# Shaping a nanobody against a bacterial Nudix protein

The starting design is a nanobody (VHH) for which the model finds no reliable placement on its target, a bacterial Nudix hydrolase domain-containing protein. All structures and effects here come from structure prediction, and real binding may differ.

Target: MVPISIKGIVFEDHKVWLRKNERKEWELPGGKLDIGEQPEEAVIRELREELGFDVSVIDIVQSHLYTINHPLTQESNVLVVSYLCNLIDKIGEFEVEGEAGKAEFNSFLISNISELNMPQFYKEGIIKAYNINQRLIKKLV

Starting design: DVQLQESGGGLVQAGGSLRLSCAASGSFSSFYDMGWWRQAPGKEREFVARITRKGRIFLADSVKGRFTISIDSAENTLALQMNRLKPEDTAVYYCFAWKGREYWGQGTQVTVSS

A model of the two together, with the target as the first chain:
Amino acid sequence: MVPISIKGIVFEDHKVWLRKNERKEWELPGGKLDIGEQPEEAVIRELREELGFDVSVIDIVQSHLYTINHPLTQESNVLVVSYLCNLIDKIGEFEVEGEAGKAEFNSFLISNISELNMPQFYKEGIIKAYNINQRLIKKLV
Amino acid sequence: DVQLQESGGGLVQAGGSLRLSCAASGSFSSFYDMGWWRQAPGKEREFVARITRKGRIFLADSVKGRFTISIDSAENTLALQMNRLKPEDTAVYYCFAWKGREYWGQGTQVTVSS
Repeated sequence: MVPISIKGIVFEDHKVWLRKNERKEWELPGGKLDIGEQPEEAVIRELREELGFDVSVIDIVQSHLYTINHPLTQESNVLVVSYLCNLIDKIGEFEVEGEAGKAEFNSFLISNISELNMPQFYKEGIIKAYNINQRLIKKLV
Repeated sequence: DVQLQESGGGLVQAGGSLRLSCAASGSFSSFYDMGWWRQAPGKEREFVARITRKGRIFLADSVKGRFTISIDSAENTLALQMNRLKPEDTAVYYCFAWKGREYWGQGTQVTVSS
């Protein structure tokens, strides 16, 4: 069975929040589905767990079968499903401890993501989500 | 449905310590995160601390370095150790658990006298 990873795309102004993984690649924050969990529930839970972000889901943006050929992880496939999310609130600041405290998170200007060590499909998904998000903001103004 | 019961509140002098506990009718390991919120008179309920099932800890800026959150698996209780208490920590403290929906306790009063 192909593993499924549920990812969230969260913008603050013109920046997107990313996570640096064990392969030293930037990726969208998120993780695996739990038993009995819908994908939208998973992305809300994962962003709360990883970043302390309370979010709502706007729309599905992308599904992509990603093949990992990194020396540390051997060849494998993962289905990545990405959702555009709205940042409602930040619930506390992450306190660094244990293995969870080693995760690196940062936000990057959309104009700068092309230079990141990040798989191309993520870059394409982020740009697509950004265009959707900007159209939604225009309707509110 | 899940029931949460706080204990350990009371009156304490500024600079003192207090330990709050929360018991659940079910296992805390079944929730995605658990924590504490507080409400002072005339104010909105505010976040204090939370711990995820993976052990990640989030704290409000106002309590960093003073409060510690933990889970006691043997007792199936969530704890909040509150040190160097200040009068502005005076509030009703609510136990909170989350698994797609929110579960709240009844609250326990903490009063810090100057």

Numbering runs sequentially along each chain and follows no antibody scheme. Mutations are always in the binder, and target residues are marked as such. Each round is compared with the reference, the best design so far.

## The CDR1 and CDR2 loops

Problem: Round 1 combines D33->H in CDR1 with R50->Y in CDR2. Neither original residue has a defined partner yet. What follows from trading two charges for rings?

Solution: Predicted affinity is lower. The binder still has no settled position, so contacts cannot explain the drop.

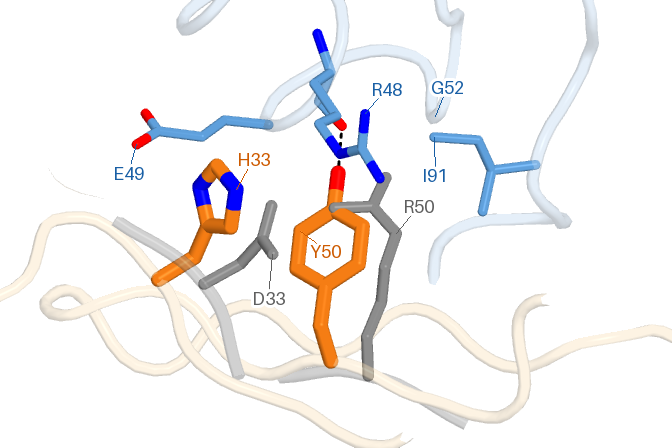
D33->H and R50->Y near target R48, E49, G52 and I91, with old side chains gray, new ones orange and target residues blue. In every panel, a dashed line is a polar contact in that particular model; the description keeps to bonds found in a majority of the models.

Problem: Round 2 makes F58->W and L59->I in CDR2, again without known contacts. How do a larger ring and a reshaped neighbor fare?

Solution: Predicted affinity is higher, and this becomes the reference. W58 lies against target E50, L51, G52, E93 and F94, while I59 grazes target E93. The broad indole plausibly anchors the binder between a helix end and a strand, though this round cannot separate the mutations.

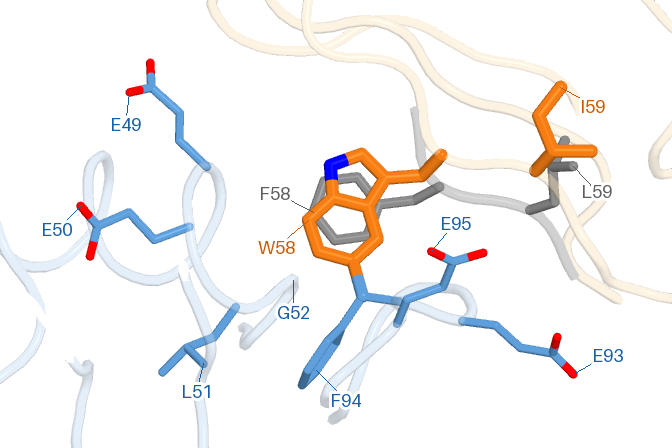
F58->W and L59->I beside target E50, L51, G52, E93 and F94.

## Around target R48, E49 and E50

Problem: Round 3 pairs D33->N with F96->Q in CDR3. D33 forms a salt bridge with target R48, which F96 only brushes. Can neutral amides stand in?

Solution: The pair gives much lower predicted affinity and no dependable placement. Losing the salt bridge is a likely cause, but F96->Q may contribute.

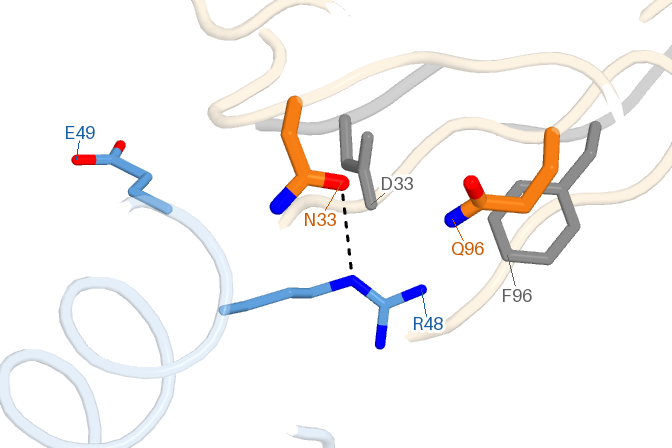
D33->N and F96->Q near target R48 and E49.

Problem: In CDR2, R56 hydrogen bonds to the backbone of target E49 and E50. What does R56->H do in round 4?

Solution: Predicted affinity falls, and the pose becomes uncertain. In this setting, the shorter histidine may not reach those backbone oxygens.

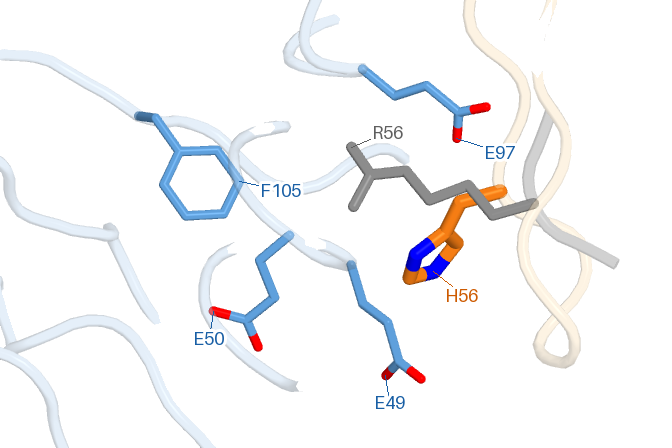
R56->H near target E49, E50 and E97.

Problem: Round 5 tries R50->Q. Binder R50 hydrogen bonds to the backbone of target R48, but also sits near its positive charge. Is a neutral side chain preferable?

Solution: Predicted affinity is far lower, with no clear docking position. Arginine's reach and hydrogen bonding appear to outweigh the repulsion.

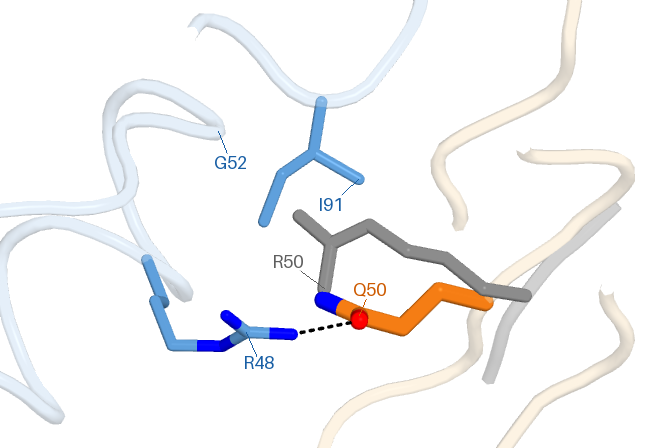
R50->Q near target R48, G52 and I91.

Problem: Round 6 makes W58->F and, in CDR3, W98->T. W58 covers target E50 to G52, E93 and F94, while binder W98 rests on target I44 and R48. What happens when both shrink?

Solution: A large drop in predicted affinity follows, and the placement is lost. Reduced packing surface probably matters, though each mutation's share is unknown.

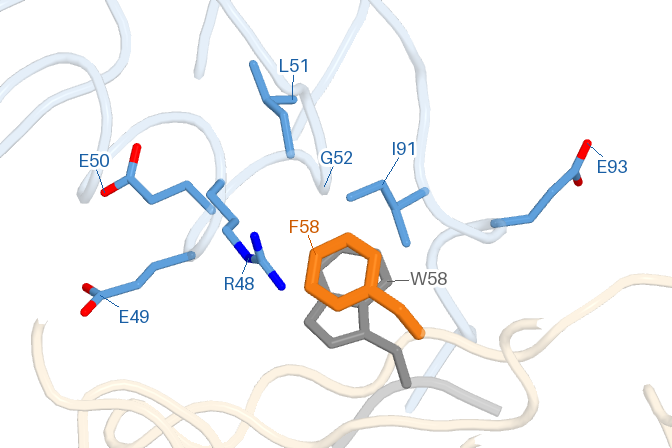
W58->F beside target E50, L51, G52 and E93.

Problem: Round 7 tests R56->L, at the arginine that bonds to the backbone of target E49 and E50. Does a hydrophobic residue suit this spot?

Solution: Predicted affinity is much lower, and the binder no longer settles. Leucine's side chain cannot donate hydrogen bonds, which may explain why it fares worse than histidine.

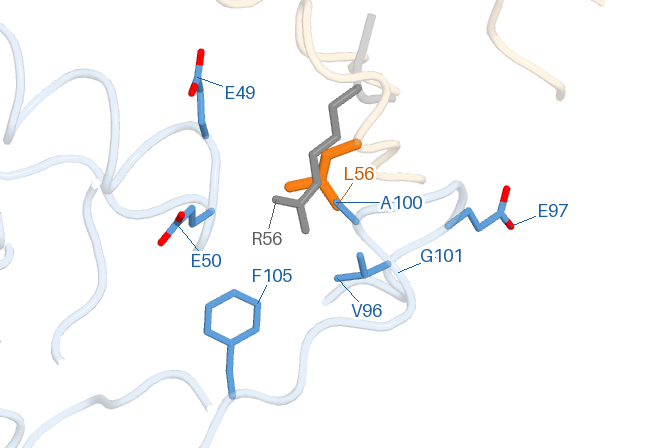
R56->L near target E49, E50, V96 and E97.

Problem: Round 8 makes D33->Y alone. Can an aromatic ring replace the salt bridge to target R48?

Solution: The variant has far lower predicted affinity and no trustworthy pose. Tyrosine removes the charge and adds bulk, suggesting that this position favors an acid.

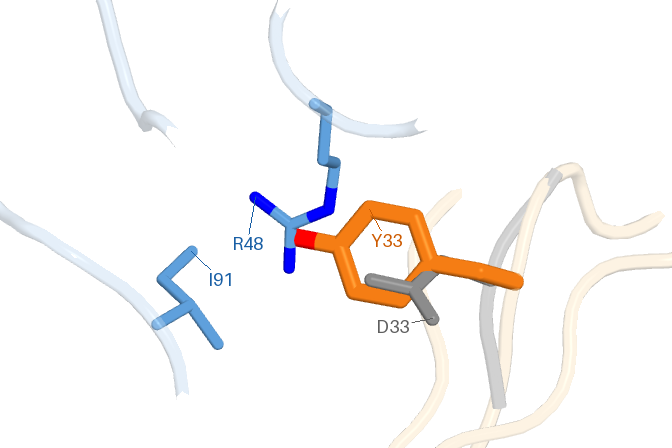
D33->Y near target R48 and I91, with the variant laid onto the earlier design's pose.

Problem: Binder F96 makes only glancing contact with target R48. How does enlarging it with F96->W turn out in round 9?

Solution: Predicted affinity drops sharply, and the placement becomes unreliable. So faint a contact does not explain the loss, although the larger ring may fit poorly in this version of the binder.

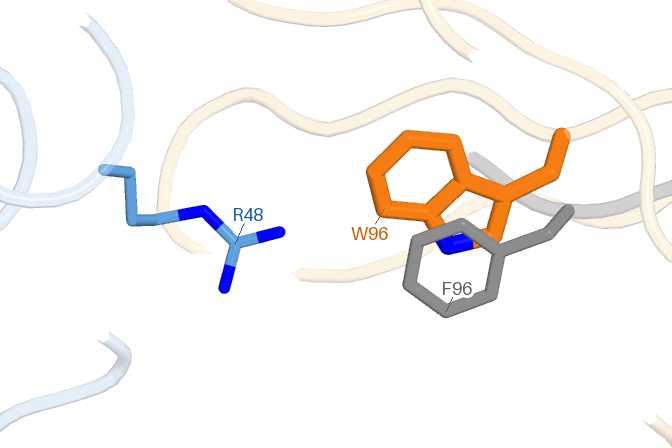
F96->W near target R48.

Problem: Round 10 tries F96->I at the same light contact with target R48. What if the side chain is hydrophobic but has no ring?

Solution: Predicted affinity is about unchanged, and the reference stays. I96 makes no lasting target contact, so the original touch probably contributes little.

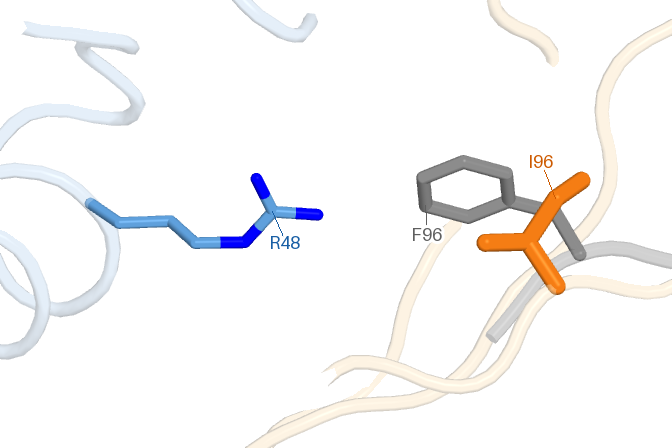
F96->I near target R48.

## Across the target's helix and strand

Problem: Round 11 combines D33->E, M34->V and R56->H. D33 pairs with target R48, M34 has no regular partner, and R56 bonds to the backbone of target E49 and E50. What is the net effect?

Solution: Predicted affinity rises, and all three mutations enter the reference. E33 keeps the salt bridge and also lies against target R48, H56 meets target F94, and V34 stays out of contact. Elsewhere, binder R50 now touches target I91 and bonds to its backbone, and binder K54 forms a salt bridge with target E46.

Since R56->H alone was unfavorable, its companions may permit a different seating or offset its cost. No single mutation can take the credit.

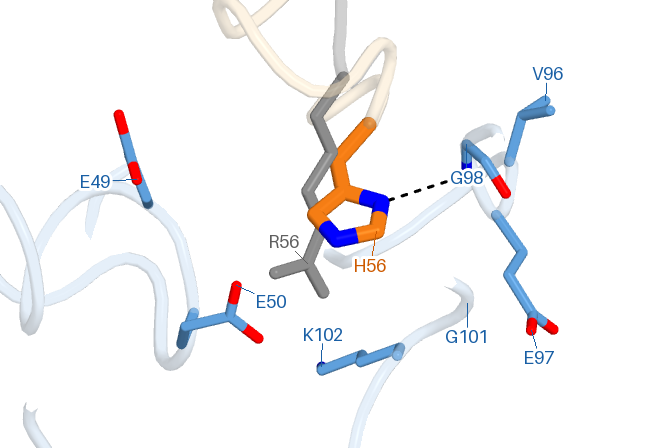
R56->H near target E49, E50, V96, E97 and G98.

Problem: Round 12 makes E33->Y and, in CDR2, R53->Y. E33 pairs with target R48, while R53 pairs with target D34 close to the like-charged target R45. How do tyrosines compare?

Solution: Predicted affinity is far lower, and no stable arrangement emerges. Both salt bridges are removed, which fits round 8 but leaves the role of R53 unresolved.

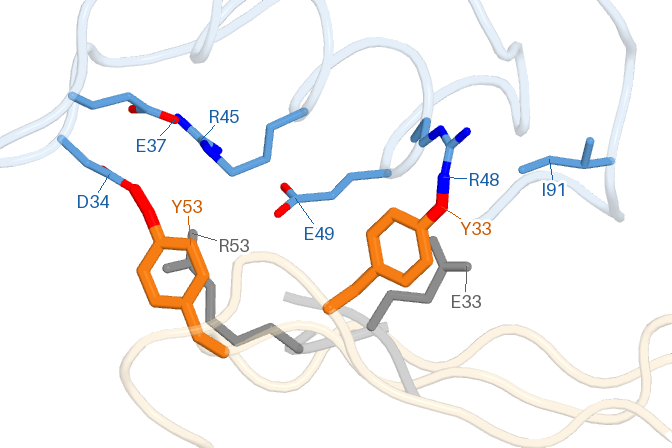
E33->Y and R53->Y near target D34, E37, R45 and R48.

Problem: Round 13 makes W58->F alone. W58 now touches target E50, L51, G52, E93, F94 and K102. Does the smaller ring serve as well?

Solution: Predicted affinity goes down. F58 keeps much of the patch and adds target G92, but loses target E50 and K102. Tryptophan's wider span probably helps, supporting its part in round 2.

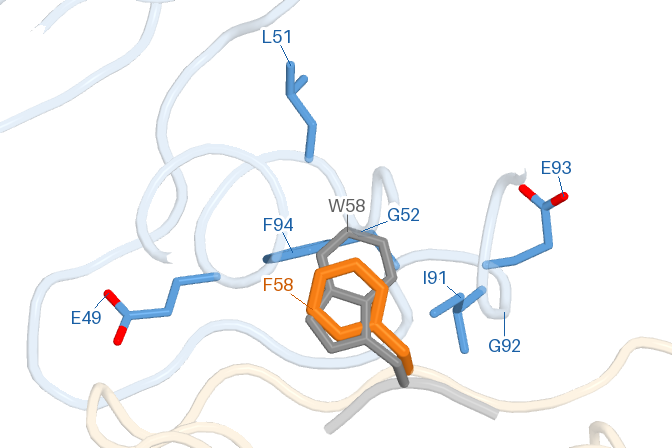
W58->F beside target L51, G52, G92, E93 and F94.

Problem: Round 14 applies F96->W to the current reference, where F96 still just skims target R48. What does it do here?

Solution: Predicted affinity is much higher, and the mutation is kept. W96 itself still only skims target R48. The new hydrogen bonds arise in CDR2, from binder T52 and the backbones of binder R53 and K54 to target E49.

The effect therefore seems indirect, perhaps through how the loops are supported. The references in rounds 9 and 14 differ only by the round 11 mutations, so the value of W96 depends on that background.

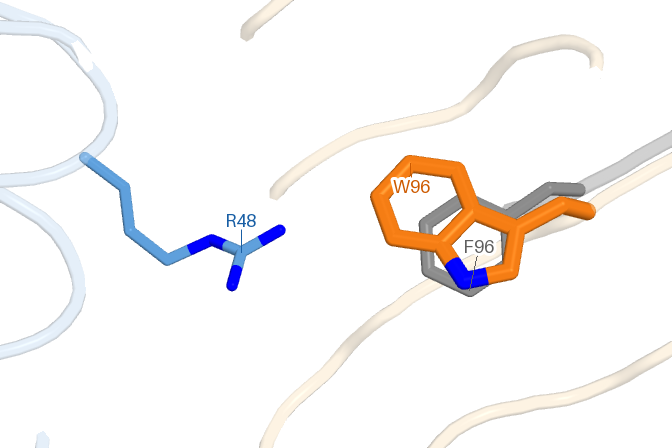
F96->W beside target R48.

## Aromatic contacts and the interface's edges

Problem: Round 15 tests W58->S. W58 bonds to the backbone of target E49 and lies across target E49 to G52, E93, F94 and K102. Can a small polar residue do this job?

Solution: The change brings far lower predicted affinity, and the pose dissolves. Serine offers a hydroxyl but little surface. With the milder loss for phenylalanine, this suggests that a broad side chain matters.

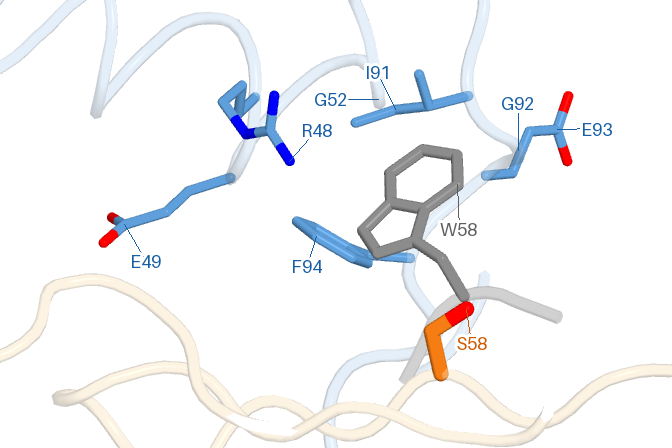
W58->S near target E49, G52, E93 and F94.

Problem: Round 16 combines Y32->R in CDR1 with G55->F in CDR2. Y32 hydrogen bonds to target E37 and leans on target R45, while G55 lightly meets target V96, E97 and G98. How are added charge and bulk received?

Solution: Predicted affinity falls steeply, leaving the placement in doubt. R32 might be repelled by target R45, and F55 might crowd a tight turn. Either could be responsible.

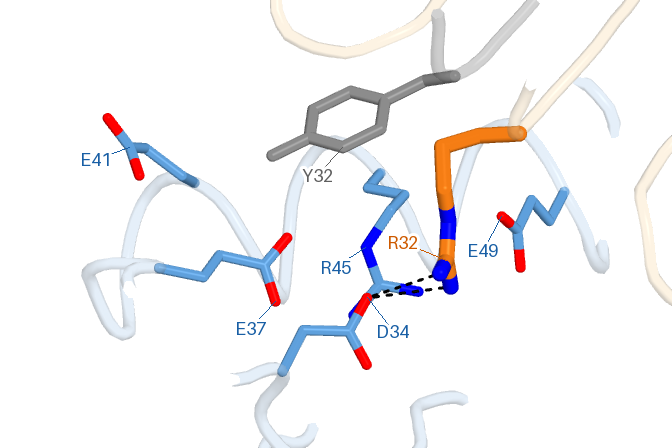
Y32->R near target D34, E37 and R45.

Problem: Round 17 joins Y32->R with H56->Y and I57->N in CDR2. Y32 touches target E37 and R45. H56 contacts target E49, F94 and E97, and bonds to target E50 and the backbone of target G98. I57 pairs backbone to backbone with target E95 and V96, resting against the valine. What does this set do?

Solution: Predicted affinity is much lower, with no convincing pose. Tyrosine may be too long for the H56 site, and asparagine favors strands less than isoleucine. Y32->R is shared with round 16 but never tested alone, so the cause stays open.

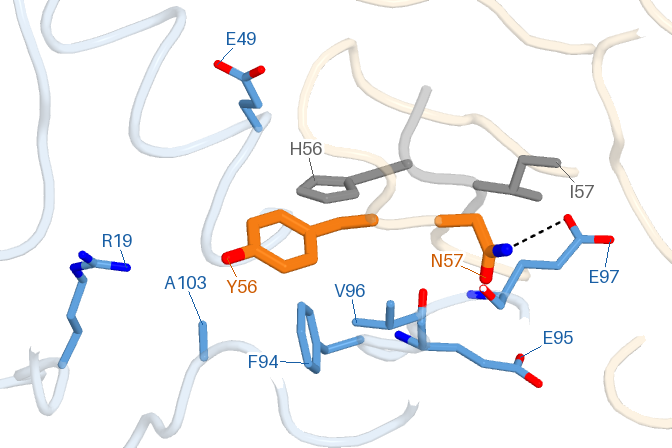
H56->Y and I57->N near target E49, F94, E95, V96 and E97.

Problem: Round 18 makes E102->D in CDR3, where binder E102 has no consistent target contact. Does shortening it matter?

Solution: Predicted affinity is higher, making this the reference. D102 also stays clear of the target, so contacts do not explain the gain.

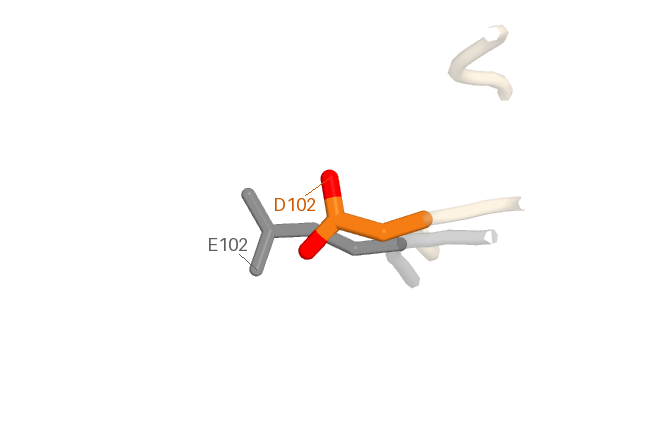
E102->D, with no target residue close enough to be drawn.

## What this target wants from a binder

The best design comes from round 18 and carries D33->E, M34->V, R56->H, F58->W, L59->I, F96->W and E102->D. Its predicted affinity is far higher than the starting design's, and its interface is modelled with confidence.

Final design: DVQLQESGGGLVQAGGSLRLSCAASGSFSSFYEVGWWRQAPGKEREFVARITRKGHIWIADSVKGRFTISIDSAENTLALQMNRLKPEDTAVYYCWAWKGRDYWGQGTQVTVSS

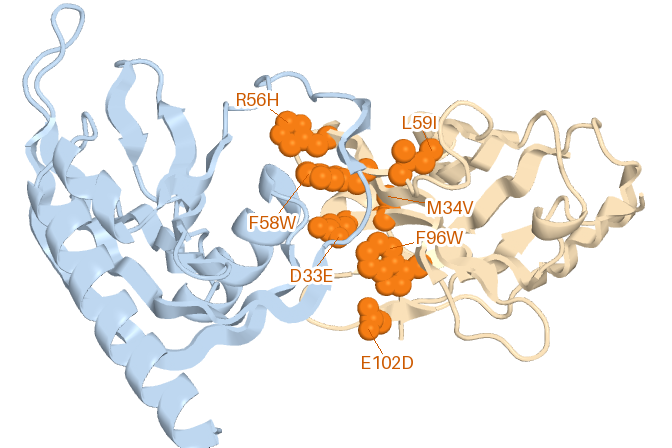
The final complex, with the target pale blue, the binder pale orange and side chains that differ from the start as orange spheres.

The predictions favor a binder whose CDR2 spans the target's helix end and neighboring strand. The best-supported choices are tryptophan at binder position 58 for broad packing, an acid at 33 facing target R48, and arginine at 50 reaching the backbone of target R48 and I91. Position 56 favors a hydrogen bond donor: arginine at first, with histidine accepted alongside E33 and V34. Tryptophan at 96 is favored only in that later background.

Other contacts appear in the model without being tested singly. Binder T52, R53 and K54 hydrogen bond to target E49, and the latter two form salt bridges with target D34, E46 and E50. Binder I57 and I59 pair with the target strand from E93 to V96. Binder Y32 and W98 lay aromatic rings along the target helix, and framework F47 covers target I91 and G92.

The predictions argue against shrinking binder W58, removing the charge at 33 or 50, placing leucine at 56, or assuming that a mutation behaves alike in every background.